# Shaping a nanobody against a bacterial diguanylate cyclase

The starting design is a nanobody that sits against helices and strands of a bacterial diguanylate cyclase, mainly through its CDR2 and CDR3 loops. All structures and outcomes here come from prediction and may not match real binding.

Target sequence: MHGRCFTEISDDIFKISKRNATALSILMVDLDKFKAINDTFGHKVGDDVLVQFATILEQALRKSDVSCRFGGGFVVLLPDTNMEGGLKVSENIREKAEQACMYLNSDLKVKYTVSIGVSQIDFTHELNIDKALQRIDEALYIAKNNGRNQVAVK

Starting nanobody, numbered sequentially along the chain: EVQLVESGGGLVQPGGSLRLSCAASGSTDGIFTMAWYRQAPGKGRELVAGITIFGRTFYADSVKGRFTISRDNAKNTLYLQMNSLRPEDTAVYYCAFGRFHSEEPGDASYWGQGTLVTVSS

Structure prediction before any mutation:
Amino acid sequence: MHGRCFTEISDDIFKISKRNATALSILMVDLDKFKAINDTFGHKVGDDVLVQFATILEQALRKSDVSCRFGGGFVVLLPDTNMEGGLKVSENIREKAEQACMYLNSDLKVKYTVSIGVSQIDFTHELNIDKALQRIDEALYIAKNNGRNQVAVK
Amino acid sequence: EVQLVESGGGLVQPGGSLRLSCAASGSTDGIFTMAWYRQAPGKGRELVAGITIFGRTFYADSVKGRFTISRDNAKNTLYLQMNSLRPEDTAVYYCAFGRFHSEEPGDASYWGQGTLVTVSS
Repeated sequence: MHGRCFTEISDDIFKISKRNATALSILMVDLDKFKAINDTFGHKVGDDVLVQFATILEQALRKSDVSCRFGGGFVVLLPDTNMEGGLKVSENIREKAEQACMYLNSDLKVKYTVSIGVSQIDFTHELNIDKALQRIDEALYIAKNNGRNQVAVK
Repeated sequence: EVQLVESGGGLVQPGGSLRLSCAASGSTDGIFTMAWYRQAPGKGRELVAGITIFGRTFYADSVKGRFTISRDNAKNTLYLQMNSLRPEDTAVYYCAFGRFHSEEPGDASYWGQGTLVTVSS
């Protein structure tokens, strides 16, 4: 899913979750040092890493969850999910990425990690998803600044 | 492809103000971070200010409270309002767009040509 359709889908999910009084969590996932992977191994390998991670992400999510790619990372909407649930999903994604590797040949492999920012929508004070997007952006910055390969909340 | 063209540089007295503009053309799909960097003679490029597509701003300590970054999505333009300018702000200022959640210059995908700001009496 490309970023330009994210606005429509997130708007719908926000409205549905608010109307149903169900929790909604959101996370931003970014591959750590992805530019370095491209610079070291070339863009074809970088693309293959993104495909592998997208598969990991999809397998870690429910059918009701929505993910959208932004550059070298992803934004994920988790309907009916509070902060604690969002943290569990985020840590599962982080662990699976850390455990994954991509073999280029029998002697050469690529390892990568992800950093994740997590937040829960505050329907009492928020009219749309924009403030939550800012919070997961800030949380992701914290995760990266604290050493990457970790989950942070806001 | 994104092409970036800076404007608004010039000569200004200490304490003065300038507003830099960065016009972006081409597709900005996948751009996450938009930033201003600067390079003084004989020095490396350093972050000045940045803004993400979700509106989070960040600033170098040396410019906090004096500089303000903003964007106009309708005009596809990034701005840097520079107030209370000091001689140490003298540099070539570069606009940079990147696809990654990073503040490092090496992570930028597109660069402008630069616009010179000179602060002297």

The binder's Phe32, Ile53 and Phe54 cover a hydrophobic patch formed by the target's Met28, Phe70, Val75 and Leu133. Beside it, the binder's Thr52, Arg56 and His101 converge on the target's helical Asp137. Every swap below is in the binder, and each candidate is compared with the working design, the best so far.

## 1. G55L+R56H

Is predicted binding diminished by G55L+R56H? Yes, greatly, and no reliable pose emerges.

In CDR2, Gly55 only grazes the target's Gln134, while Arg56 forms a salt bridge with its Asp137 and lies against Glu138 and Tyr141. Shorter and mostly neutral, histidine probably suits this acidic surface poorly, though leucine could also strain the loop.

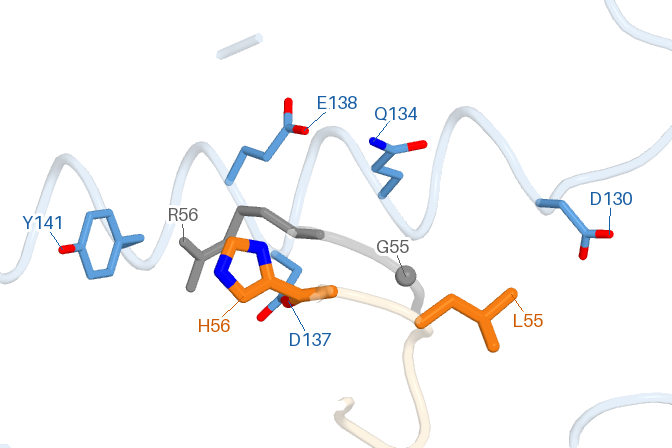
G55L+R56H near the target's Gln134, Asp137, Glu138 and Tyr141, with old side chains gray, new ones orange and target residues blue. Dashes in these pictures mark polar contacts in a single prediction; the description keeps to bonds found in a majority of the models.

## 2. T57I+F58N+H101N

Is T57I+F58N+H101N expected to bind less or more avidly than the working design? More avidly, and it becomes the working design.

In CDR2, position 57 makes no lasting contact either way, but Asn58 hydrogen-bonds to the target's Tyr141, which Phe58 did not engage. In CDR3, Asn101 preserves histidine's bonds to the target's Asp137 and its contact with Leu140, trading packing on Tyr141 and Lys144 for backbone hydrogen bonds to Asp30 and Lys144. The added polar bonds may outweigh one lost between the binder's Gly106 and the target's Lys35.

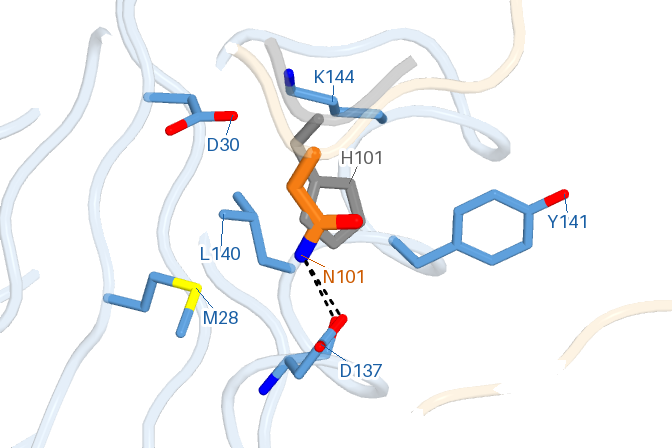
H101N among the target's Asp30, Asp137, Leu140, Tyr141 and Lys144.

## 3. F54L+F100V+G106Y

True or false: F54L+F100V+G106Y would boost predicted affinity. False; it drops sharply, leaving no dependable pose.

Phe54 fills the hydrophobic patch, Phe100 rests on the target's Asp30, Phe34 and Gly72, and Gly106 skims its Lys35. Leucine may underfill the patch, but the swaps cannot be judged separately.

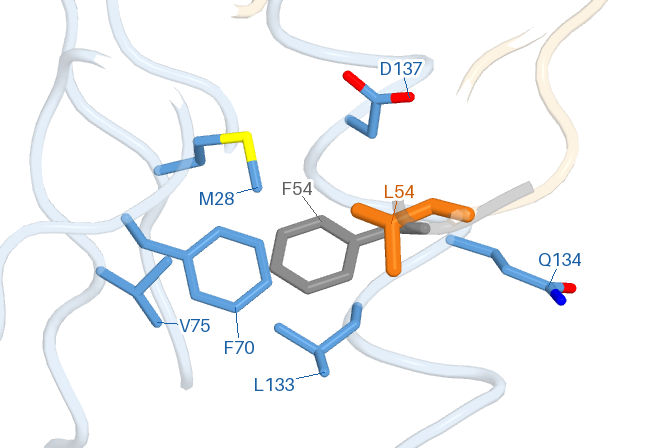
F54L beside the target's Met28, Phe70, Val75 and Leu133.

## 4. F32L+R99Y

Is modelled binding enhanced by F32L+R99Y? No, it is diminished.

Phe32 in CDR1 presses on the target's Met28 and Asp137, whereas Leu32 has no stable contact. In CDR3, Tyr99 keeps arginine's backbone bond to the target's Gly72 but loses its packing on Gly71. Either loss could matter.

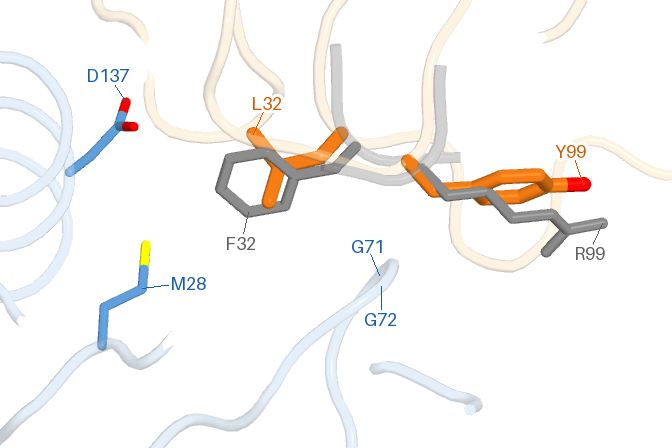
F32L+R99Y with the target's Met28, Gly71, Gly72 and Asp137.

## 5. T52V+N58K+N101Y

Is T52V+N58K+N101Y predicted to bind less well than the working design? Yes, far less well, with its placement uncertain.

Valine lacks the hydroxyl that suits Thr52 to bonding with the target's Asp137. The asparagines, bonded to the target's Tyr141 and Asp137, give way to larger residues, so the polar network is probably disrupted.

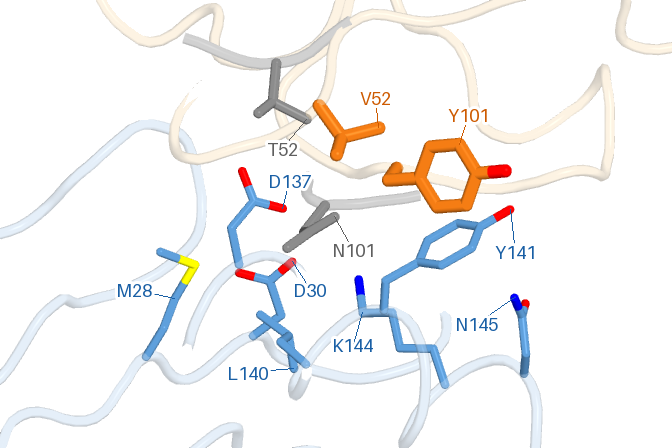
T52V+N101Y laid onto the earlier pose, near the target's Asp137, Leu140 and Tyr141.

## 6. G30R+S102F+G106R

Does G30R+S102F+G106R diminish predicted binding? Yes, severely, and the model cannot settle on a pose.

The original residues only brush the target: Gly30 in CDR1 at Gly71 and Gly72, Ser102 at Lys144, and Gly106 at Lys35. Such light contacts do not explain the result, though crowding or charge repulsion is possible.

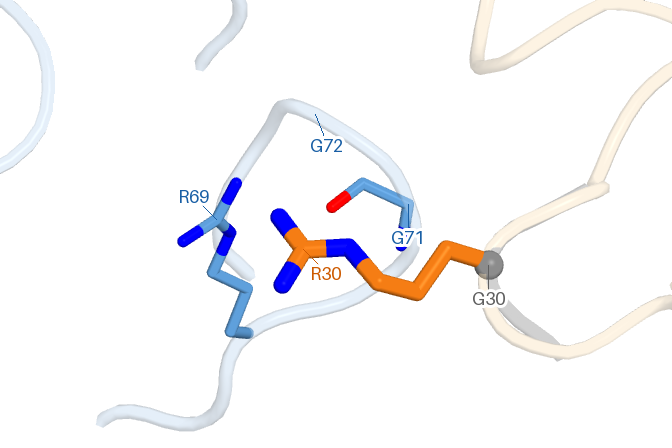
G30R laid onto the earlier pose, beside the target's Arg69, Gly71 and Gly72.

## 7. T52V+F54Y

Should we expect T52V+F54Y to bind less or more avidly? Much less avidly, without a trustworthy pose.

Valine again removes the hydroxyl that bonds to the target's Asp137, while Tyr54 adds one to the ring facing its Met28, Phe70, Val75 and Leu133. Each may be a mismatch in polarity.

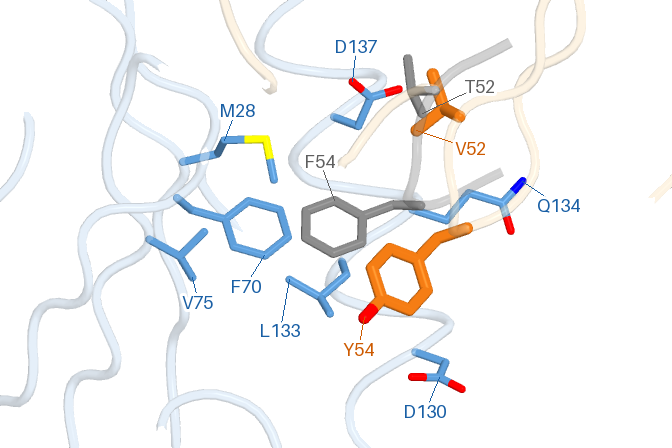
T52V+F54Y near the target's Met28, Phe70, Leu133 and Asp137.

## 8. F32A+R99E

True or false: F32A+R99E would raise computed affinity. False; it falls a long way.

Ala32 gives up the ring's contacts with the target's Met28 and Asp137. Glu99 retains the backbone bond to the target's Gly72 but no longer rests on Gly71. The binder's Phe54 and Glu103 also lose contacts with the target's Gln134 and Tyr141, respectively, suggesting a wider loosening.

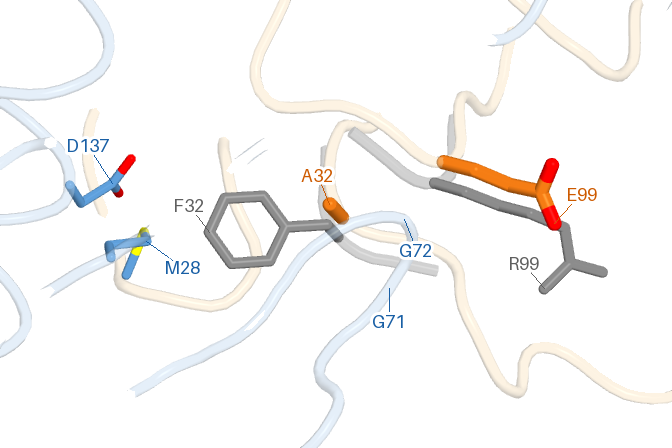
F32A+R99E with the target's Met28, Gly71, Gly72 and Asp137.

## 9. N101H+D107R

Is predicted binding enhanced by N101H+D107R? No, it is greatly diminished, and no convincing pose remains.

Histidine replaces the asparagine bonded to the target's Asp137, but the starting design accommodates it. Suspicion therefore leans toward Arg107, which reverses a CDR3 charge near the target's positive Lys35 and Arg148.

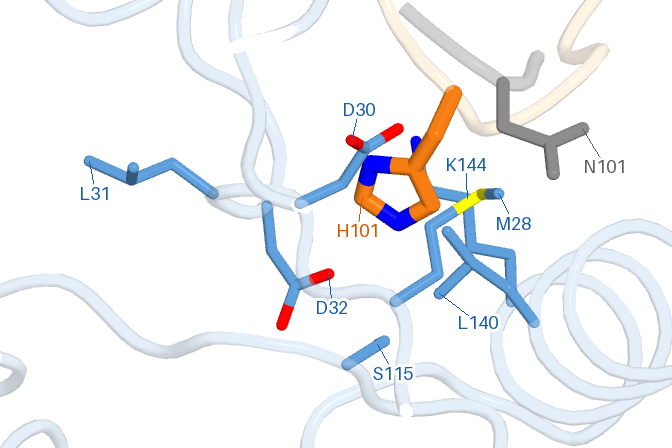
N101H laid onto the earlier pose, near the target's Asp30, Leu140 and Lys144.

## 10. N58W+N101R

Does N58W+N101R bind less well in the model? Yes, far less well, and its pose is unresolved.

Compact amides bonded to the target's Tyr141 and Asp137 become bulky side chains. Arginine might seem a natural partner for aspartate, but it may be too long here and could repel the target's Lys144. Tryptophan's share is unknown.

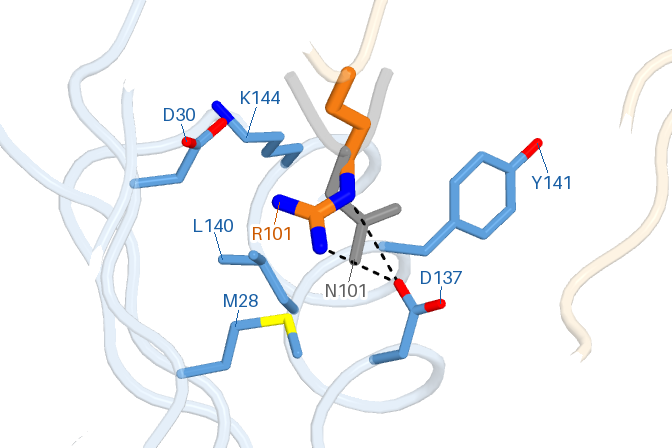
N101R among the target's Asp30, Asp137, Leu140 and Lys144.

## 11. R99Y+N101H+A108V

Is binding expected to diminish with R99Y+N101H+A108V? Yes, substantially.

Tyr99 loses the backbone bond to the target's Gly72. His101 still bonds to the side chain of the target's Asp137, but the backbone-mediated bonds go. Val108, like alanine, hardly reaches the target's Lys35. Hydrogen bonds from the binder's Phe54 and Glu103 also disappear, so the loops probably sit less snugly.

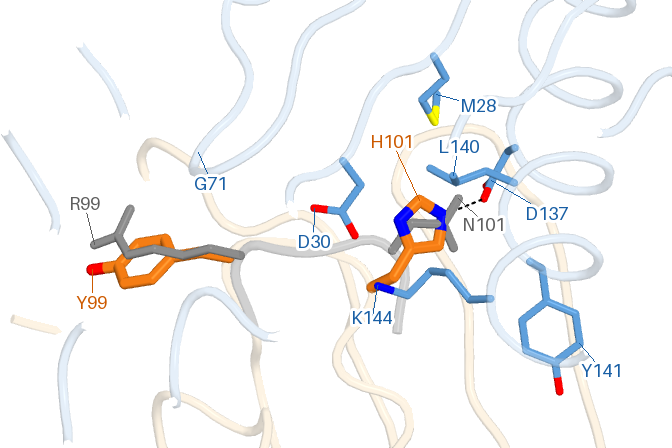
R99Y+N101H near the target's Asp30, Gly71, Asp137 and Lys144.

## 12. F100S+G106D

Would F100S+G106D bind less or more avidly, by prediction? More avidly, so these CDR3 swaps are carried forward.

Ser100 gives up phenylalanine's packing on the target's Asp30, Phe34 and Gly72, only grazing Asp30 and Lys144. Asp106, like glycine, just skims the target's Lys35, and the binder's Asn101 loses its backbone bond to the target's Lys144. The contacts do not explain the gain, though an acid near lysine may help.

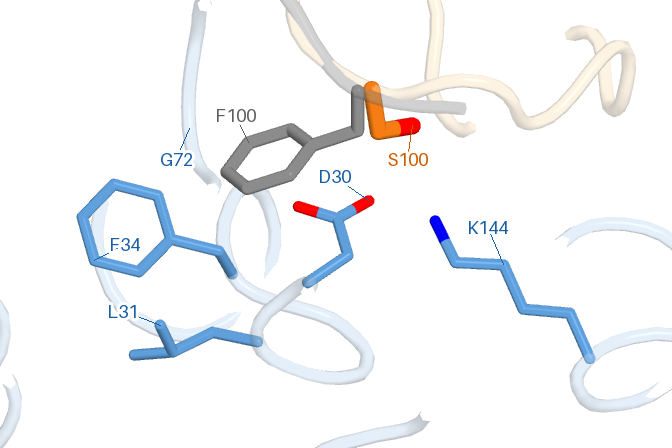
F100S beside the target's Asp30, Phe34, Gly72 and Lys144.

## 13. F32Y+N101D+S102R

True or false: F32Y+N101D+S102R would boost modelled affinity. False; it drops steeply, and the pose shifts.

Tyr32 hydrogen-bonds to the target's Asp137 but leaves its Met28, while Asp101 and Arg102 hold no lasting contacts. Aspartate cannot donate hydrogen bonds as asparagine does, and the target's Asp30 and Asp137 probably repel it. A new salt bridge from the binder's Glu103 to the target's Arg148 does not compensate.

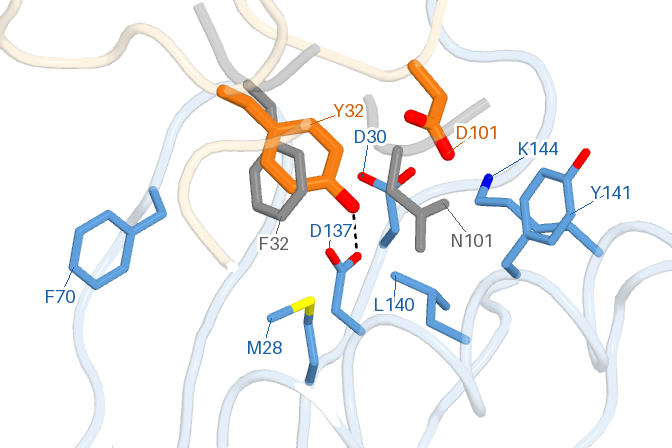
F32Y+N101D near the target's Met28, Asp30 and Asp137.

## 14. F54W+D106R

Does F54W+D106R enhance predicted binding? No, it is essentially unaltered, and the working design stays.

Trp54 covers the same hydrophobic patch as phenylalanine, also reaching the target's Ile136 and making a backbone bond to its Gln134. Arg106 stays marginal beside the target's Lys35. The swaps could be individually neutral or could offset each other.

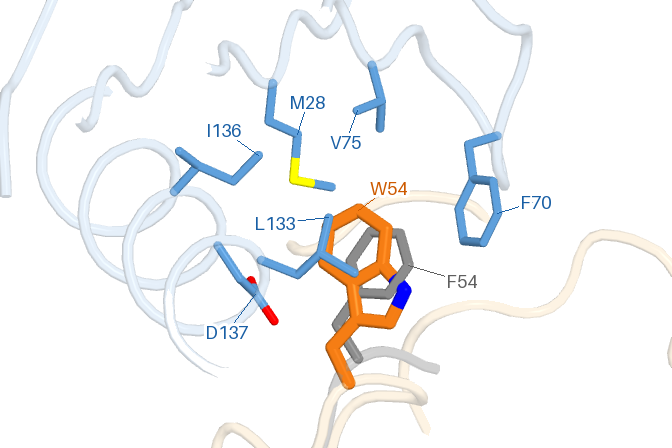
F54W against the target's Met28, Phe70, Val75, Leu133 and Ile136.

## 15. G30F+F54W

Is G30F+F54W expected to bind less well? No, about as well, and neither swap is kept.

Phe30, like glycine, only brushes the target's Gly71. Trp54 again extends to the target's Ile136, and here to Asp137 too. A level result with different companions suggests that the larger ring fits but adds little.

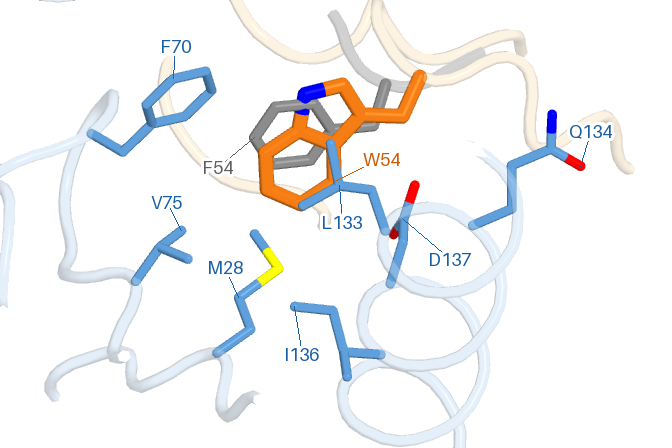
F54W with the target's Met28, Phe70, Leu133, Ile136 and Asp137.

## 16. E103L+E104D

Is predicted binding diminished by E103L+E104D? No; it is enhanced, and both CDR3 swaps are kept.

Leu103 gives up glutamate's hydrogen bond to the target's Tyr141 but still lies against it, offering a nonpolar partner for the ring. Asp104 forms a salt bridge with the target's Arg148, where Glu104 had no stable contact. Either or both may account for the gain.

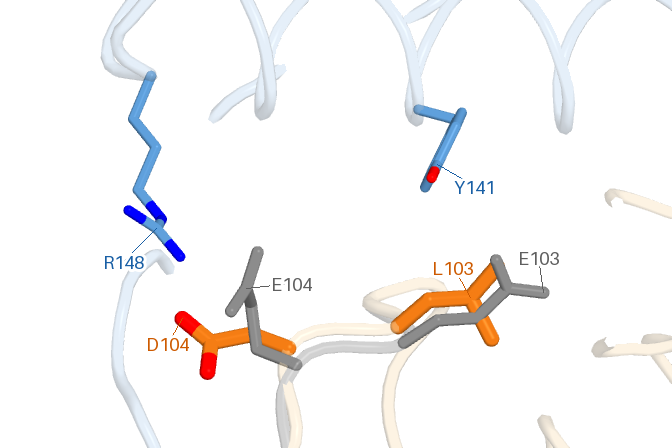
E103L+E104D beside the target's Tyr141 and Arg148.

## What the target wants

The best design is candidate 16, which carries T57I+F58N+F100S+H101N+E103L+E104D+G106D. It is predicted to bind far better than the start, with a confidently modelled interface.

Final sequence: EVQLVESGGGLVQPGGSLRLSCAASGSTDGIFTMAWYRQAPGKGRELVAGITIFGRINYADSVKGRFTISRDNAKNTLYLQMNSLRPEDTAVYYCAFGRSNSLDPDDASYWGQGTLVTVSS

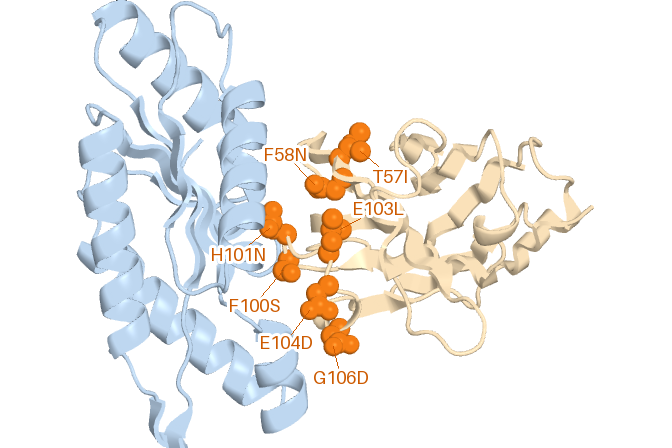
The final complex, with the target pale blue, the binder pale orange and changed side chains as orange spheres.

The predictions favor nonpolar cover for the target's Met28, Phe70, Val75 and Leu133, supplied by the binder's Phe32, Ile53 and Phe54, with tryptophan tolerated at 54. Around the target's Asp137, they favor a hydroxyl at binder position 52, arginine at 56 and a compact, neutral hydrogen-bond donor at 101. The binder's Asn58 and Leu103 lie against the target's Tyr141, its Arg99 bonds backbone to backbone with the target's Gly72, and its acidic Asp104 and Asp107 pair with the target's Arg148. Binder position 100 needs no ring.

The predictions discourage shrinking the binder's rings at 32 and 54, removing its donors to the target's Asp137, placing bulk or charge at 101, and making 107 positive. Because every candidate combines swaps, these preferences for individual positions remain inferences.